Substitutions in a minibinder against ribosomal protein bL17

The target is large ribosomal subunit protein bL17.

Target sequence: MQHARKKFRVGRTSSHNRCMLANMLKSLIHYERIETTLPKAKELRRHADKMITLAKKNSLAARRIAIGRLMVRYNKLTSKEARQAKGGDTSVYNVDRLVVNKLFDELGNRFVERKGGYTRILKLQNRIGDNAQKCIIEFLAS

Starting binder sequence: SEELEELLEIAKDLYQDMAKWLTPEYQEPFFKLFEERVEGAKEAAAKLEALPEEDRDEVEAKAMEMLEKINEKIDKVYEEQDEEEQQ

This is the structural model for those sequences.
Amino acid sequence: MQHARKKFRVGRTSSHNRCMLANMLKSLIHYERIETTLPKAKELRRHADKMITLAKKNSLAARRIAIGRLMVRYNKLTSKEARQAKGGDTSVYNVDRLVVNKLFDELGNRFVERKGGYTRILKLQNRIGDNAQKCIIEFLAS
Amino acid sequence: SEELEELLEIAKDLYQDMAKWLTPEYQEPFFKLFEERVEGAKEAAAKLEALPEEDRDEVEAKAMEMLEKINEKIDKVYEEQDEEEQQ
């Protein structure tokens, strides 16, 4: 807390770290593939595997726990936007609403037969001067 | 009740990982809010399962609003710690 790391961590508050992890996890669920560093990918893998385990339970309680973990924010819709969504046009939904639905309606069903290990990490070639190993983390196809 | 215990264990593990950025002083209010979220999720699920599907929209919207309010309280726990670190 009082070392040279303190200066390096000024931009890494506990709020920032929590939000960054939640956002990366949402991106991984949404796109199924993201580029990051190896330490972050290992952290994300643990969380992603637990999120799939929740999705496989396929209950409203599990969905609400996932919402809390992902820090999902329900976007407020105007009357016009609400009418568009009821008519089937969900383009007004924020990514958070789409992520939760994809997690439970698609990813949970994809892995119903698998007991764990729902992601893989693929190392990339580092550029000269990089300290952290770059990699891709992605969900398996099945 | 076996499935509920498994679900609670998964939730506990996820929330313990979220708490790793908090000192012990701030972990206590965080875990109190975690218990509130788990109980809220169980209560909402029970209410929704007791209703026909066509009647669930309003109850689900209110449950989502309640969960958002708890998320805001969790955000404040992290913000309070960050403010203390800046002082």
């Amino acid at each position: 807390m009082q070392h040279a790391r303190k200066k390096f961590r000024v931009g890494r508050t506990s709020s920032h770290n929590r939000c960054m992890l939640a956002n990366m996890l949402k991106s991984l669920i949404h796109y199924e593939r993201i580029e990051t560093t190896l330490p972050k990918a290992k952290e994300l893998r643990r969380h992603a595997d637990k999120m799939i385990t929740l999705a496989k339970k396929n209950s409203l309680a599990a969905r609400r726990i996932a919402i809390g973990r992902l820090m999902v924010r329900y976007n407020k819709l105007t009357s016009k936007e609400a009418r568009q969504a009821k008519g089937g046009d969900t383009s007004v939904y924020n990514v958070d609403r789409l992520v939760v639905n994809k997690l439970f309606d698609e990813l949970g069903n994809r892995f119903v037969e698998r007991k764990g290990g729902y992601t893989r990490i693929l190392k990339l070639q580092n550029r000269i001067g990089d300290n952290a190993q770059k990699c891709i983390i992605e969900f398996l196809a099945s | 009740s076996e499935e509920l215990e498994e679900l609670l264990e998964i939730a506990k593990d996820l929330y313990q990982d979220m708490a790793k950025w908090l000192t012990p002083e701030y972990q206590e209010p965080f875990f109190k809010l975690f218990e509130e979220r788990v109980e809220g999720a169980k209560e909402a699920a029970a209410k929704l399962e007791a209703l026909p599907e066509e009647d669930r929209d309003e109850v689900e919207a209110k449950a989502m609003e309640m969960l958002e309010k708890i998320n805001e309280k969790i955000d404040k726990v992290y913000e309070e710690q960050d403010e203390e670190e800046q002082q």

All structures and changes in binding here are computed, not measured.

Does R37Y make the starting design a better or a worse binder?

Prediction: A better binder. On binder helix 2, Arg37 hydrogen-bonds to the backbone of target Arg64. Tyr37 keeps that bond, adds one to the target's Gly68 backbone and rests against both residues. A neutral ring probably suits this spot better than a positive charge beside an arginine. This mutant becomes the working design.

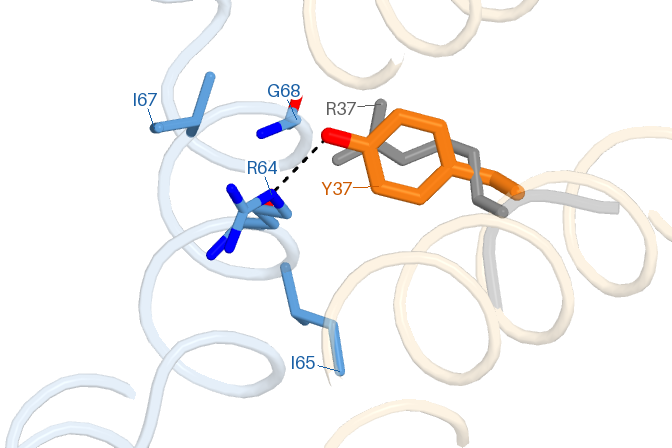
R37Y, with the old side chain gray, the new one orange, and target Arg64, Ile65, Ile67 and Gly68 blue. In every panel, a dashed line is a polar contact in that particular model; a bond that most other predictions lack is treated as absent in the text.

Should I worry that D13E might harm binding?

Prediction: No, it seems to leave binding alone. On binder helix 1, Asp13 and Glu13 both lie against target Lys50, so the longer acid appears to offer nothing new. The working design keeps Asp13.

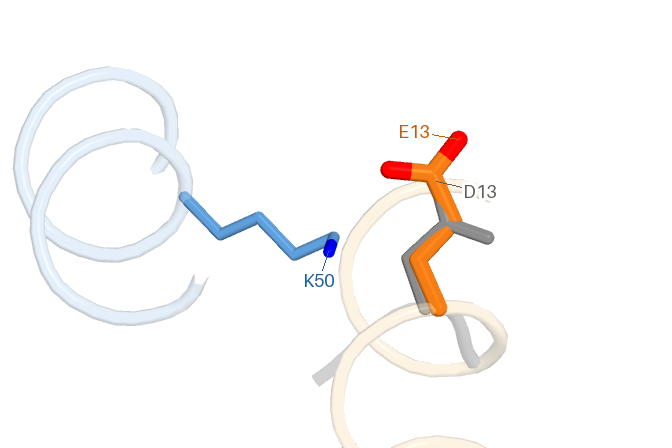
D13E beside target Lys50.

Does L48K+I74L disrupt association with the target?

Prediction: No, association is about the same. On binder helix 2, Lys48 gives up the leucine's contact with target Leu60, while on helix 3, Leu74 settles against target Arg18, which the isoleucine only grazes. The effects may cancel, or both may be small. Neither substitution is kept.

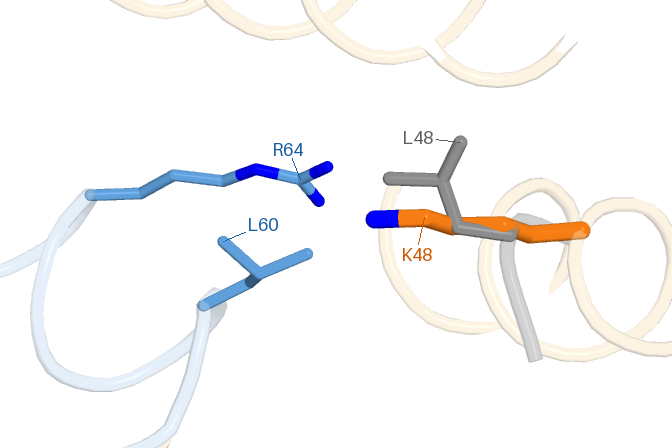
L48K near target Leu60 and Arg64.

Is the binder better or worse with D82M?

Prediction: Far worse. Asp82, on binder helix 3, touches target Thr13 and hydrogen-bonds to the backbone and side chains of target Ser14 and Ser15. These serines begin a helix, where exposed backbone NH groups welcome a carboxylate. Methionine cannot cap a helix this way, which may be why the mutant has no reliably modelled complex. Asp82 stays.

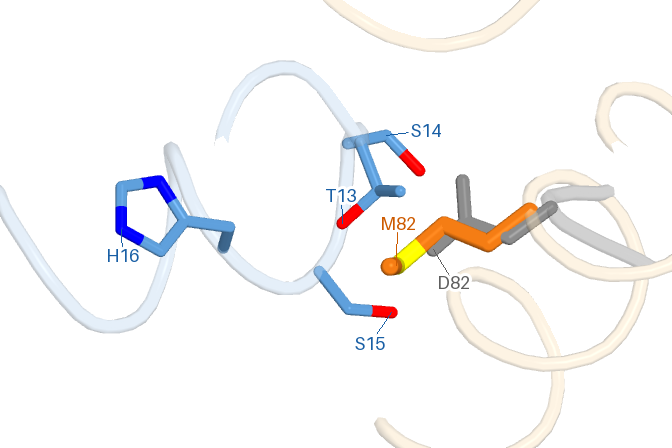
D82M laid onto the earlier design's pose, with target Thr13, Ser14, Ser15 and His16.

Is there reason to fear that L7I weakens binding?

Prediction: No, it should enhance it. Leu7, on binder helix 1, contacts target Ala61, Ala62 and Ile65. Ile7 keeps the alanines and exchanges target Ile65 for Lys57. Its branching may fit better here, but some contacts elsewhere disappear, and the gain has no clear explanation. L7I joins the working design.

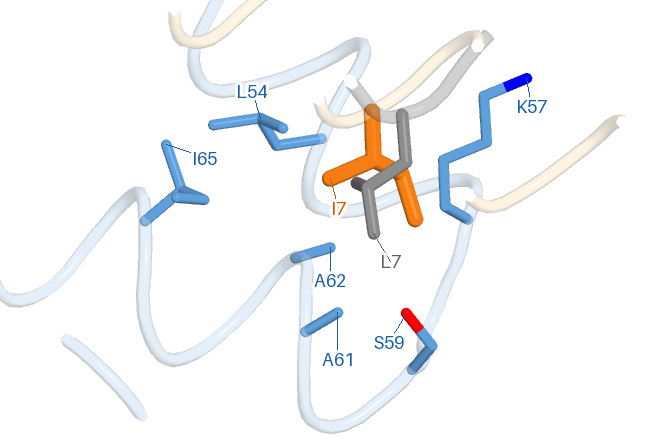
L7I among target Leu54, Lys57, Ala61, Ala62 and Ile65.

Does D82E interfere with association?

Prediction: Yes, association is severely disrupted. Binder Asp82 bonds to target Ser14 and Ser15, whereas the Glu82 mutant cannot be placed on the target with confidence. The charge is unchanged, so the helix cap seems to need aspartate's shorter reach too. The substitution is dropped.

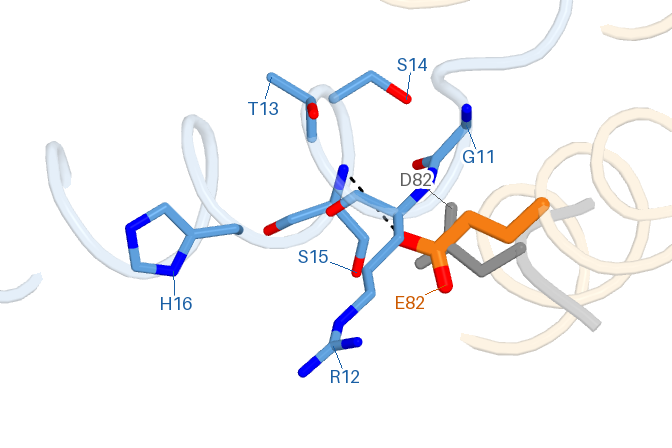
D82E beside the target stretch from Gly11 to His16.

Could you assess whether W21Y+E68D gives a better or a worse binder?

Prediction: A better binder. On binder helix 1, Tyr21 retains the tryptophan's contacts with target Ser14 and Asn17 and also meets Arg18. On binder helix 3, residue 68 goes from brushing target Tyr74 to brushing Val72. The tyrosine looks the likelier contributor, but neither substitution is tested alone. Both are carried forward.

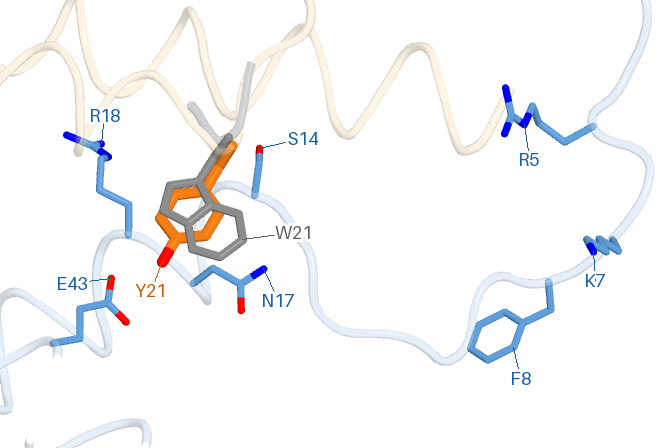
W21Y with nearby target residues, including Ser14, Asn17 and Arg18.

Should I be concerned that A41L might spoil binding?

Prediction: No, binding is expected to improve. Ala41, on binder helix 2, reaches only target Arg64, while Leu41 also reaches Ala61 and Ile65. The larger side chain probably fills spare room over this nonpolar patch. Binder Tyr37 loses its hold on target Gly68, but binder Asp68 gains a salt bridge to target Arg64. The working design takes A41L.

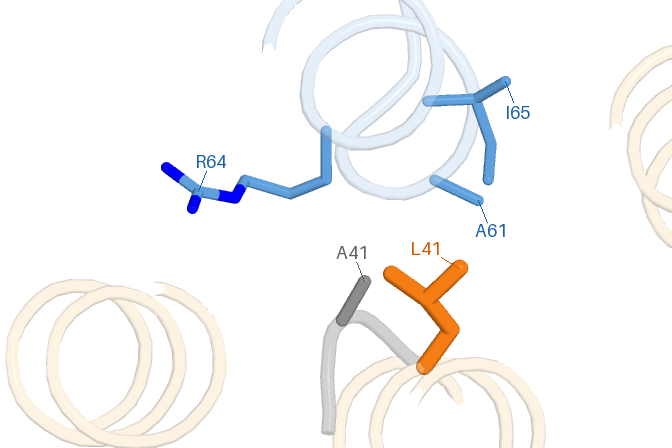
A41L against target Ala61, Arg64 and Ile65.

Does Y21W+L48M+Y78N disturb the binder's association with the target?

Prediction: Yes, greatly, and no dependable bound arrangement emerges. In the working design, Tyr21 meets target Ser14, Asn17 and Arg18, Leu48 skims target Leu60, and Tyr78 on helix 3 covers target Ser14, Ser15 and Arg18. Earlier binders tolerate Trp21 and a change at position 48, so losing the Tyr78 ring is the main suspect, though unproven. All three are discarded.

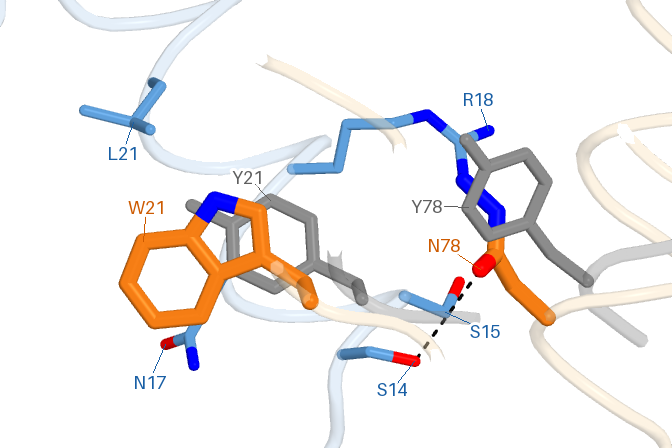
Y21W+Y78N with target Ser14, Ser15, Asn17, Arg18 and Leu21.

Would I7L+L14F+M66Y make this a better or a worse binder?

Prediction: A better binder. Leu14, on binder helix 1, contacts target Lys50, Met51 and Arg69, and Phe14 extends this to His47 and Ile65. Returning to binder Leu7 sheds target Leu54 and Ala61, while binder position 66, on helix 3, makes no lasting contact as either residue. The broad phenylalanine ring plausibly drives the gain, although its effect is not isolated. All three enter the working design.

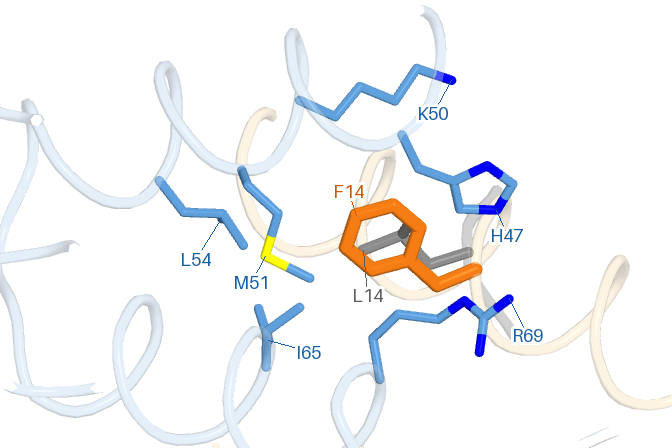
L14F among target His47, Lys50, Met51, Leu54, Ile65 and Arg69.

Need I worry about D13E in this new background?

Prediction: No, binding again looks comparable. Binder Asp13 now forms salt bridges with target Arg46 and Lys50. Glu13 keeps only the Lys50 pairing, which suggests that the bridge to Arg46 adds little. Asp13 is retained.

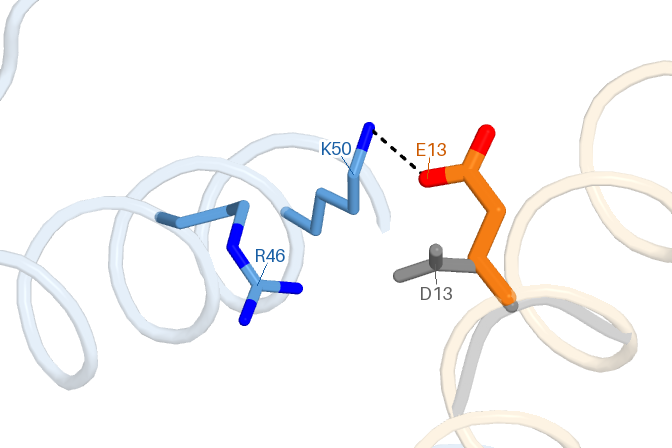
D13E with target Arg46 and Lys50.

Is association disrupted by L7I+K47Y+D82E?

Prediction: Yes, association is weakened. Binder Ile7 regains target Leu54 and Ala61, and position 47 on binder helix 2 has no stable partner before or after. Binder Glu82 still touches target Thr13 but loses the hydrogen bonds to Ser14 and Ser15. That loss is the likely cause, given how D82E fares alone. The working design is unchanged.

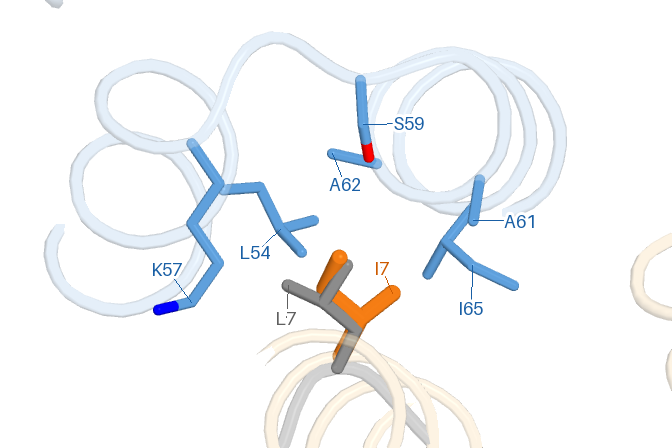
L7I near target Leu54, Lys57, Ser59, Ala61, Ala62 and Ile65.

Does D82P yield a better or a worse binder?

Prediction: A worse binder. Proline lacks the aspartate's carboxylate, and binder position 82 lets go of target Thr13, Ser14 and Ser15. A new hydrogen bond from binder Gln81 to target Ser14 apparently does not make up for this. Asp82 remains.

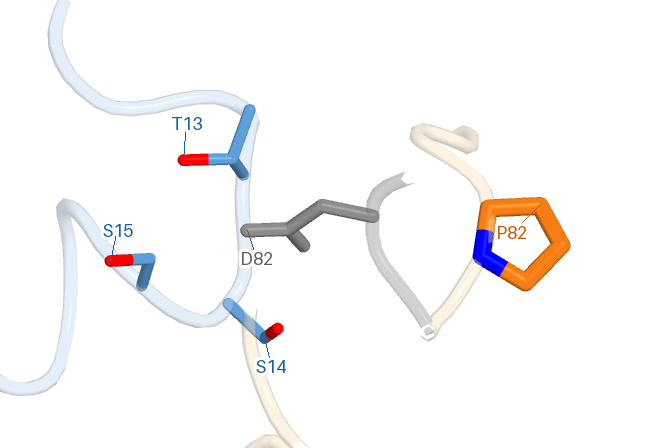
D82P beside target Thr13, Ser14 and Ser15.

Should I worry that L7R+Y21F might harm binding?

Prediction: Yes, binding is expected to worsen sharply, and the mutant's placement is uncertain. Binder Leu7 sits against target Lys57 and Ala62, where arginine would bring bulk and a like charge near the lysine. Binder Phe21 removes the hydroxyl from the ring lying along target Ser14, Asn17 and Arg18. Either change could be responsible, and neither is kept.

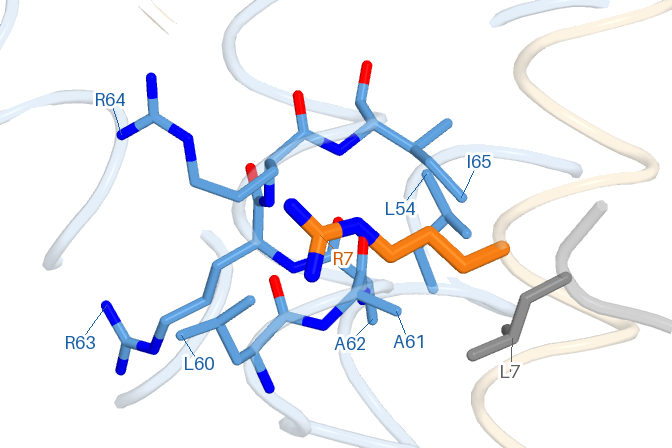
L7R laid onto the earlier design's pose, with target Leu54 and Leu60 through Ile65.

Does I10M+F14L+D82E disrupt association?

Prediction: Yes, severely. On binder helix 1, Met10 keeps target Thr53 and Leu54 but loses Lys50, and binder Leu14 no longer reaches target His47 or Ile65. Binder Glu82 has only a faint contact with target Ser15 in place of the aspartate's hydrogen bonds. The losses may add up, though their shares cannot be separated. The mutant is set aside.

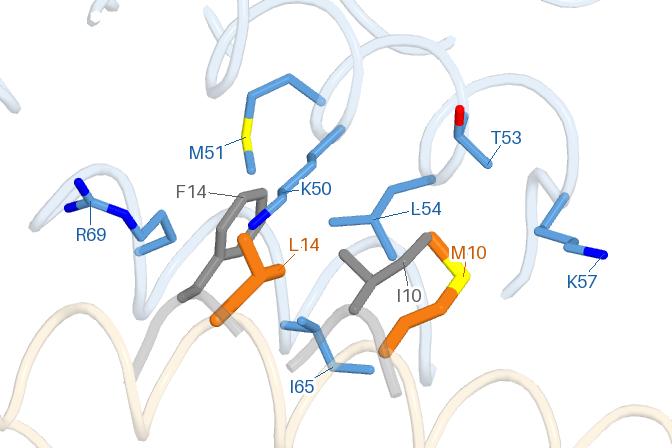
I10M+F14L with target Lys50, Met51, Thr53, Leu54, Ile65 and Arg69.

Is the binder better or worse with M18W+Y78D+E85I?

Prediction: Far worse. On binder helix 1, Trp18 keeps the methionine's contact with target Arg18 but loses Arg69. On binder helix 3, residue 85 shifts from target Lys6 to Phe8, and Asp78 trades the tyrosine's packing over target Ser14, Ser15 and Arg18 for a hydrogen bond to Ser14 and a salt bridge to Arg18. Those polar links may be a poor replacement for the ring, but the other substitutions could also hurt. None is adopted.

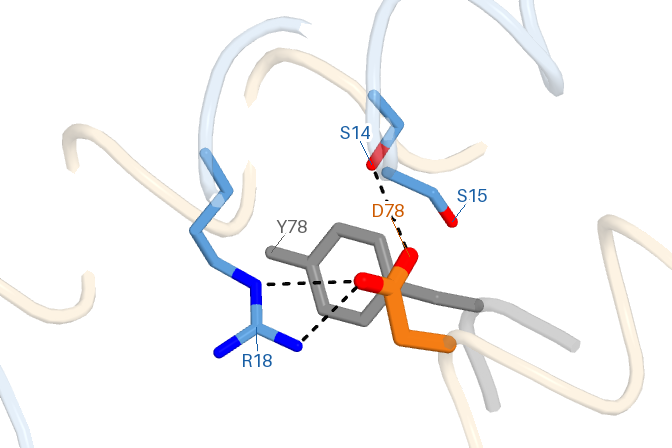
Y78D with target Ser14, Ser15 and Arg18.

The best design overall carries L14F+W21Y+R37Y+A41L+M66Y+E68D, with position 7 back at leucine, and is predicted to bind far better than the start.

Final binder sequence: SEELEELLEIAKDFYQDMAKYLTPEYQEPFFKLFEEYVEGLKEAAAKLEALPEEDRDEVEAKAMEYLDKINEKIDKVYEEQDEEEQQ

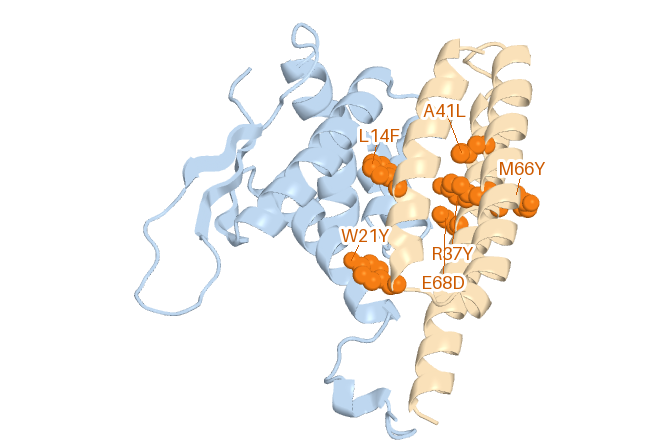
The whole final complex, with the target pale blue, the binder pale orange and side chains that differ from the start as orange spheres.

The predictions favor a binder that covers this target's nonpolar patches and meets its many basic residues with acids. On binder helix 1, they favor leucine or isoleucine at position 7, Ile10 against target Leu54, and aromatic rings at Phe14 and Tyr21, although both rings arrive alongside other substitutions. On binder helix 2, single substitutions support Tyr37 at the backbone of target Arg64 and Leu41 over target Ala61 and Ile65. Binder Asp13, Asp17, Asp68 and Asp75 supply salt bridges, with either acid serving at position 13.

On binder helix 3, the clearest predicted preference is Asp82, capping the target helix at Ser14 and Ser15, probably helped by the nearby ring of binder Tyr78. The predictions argue against replacing Asp82, even with glutamate. Less firmly, since the evidence comes from combined substitutions, they also argue against a small polar residue at binder position 78 and against pairing Arg7 with Phe21.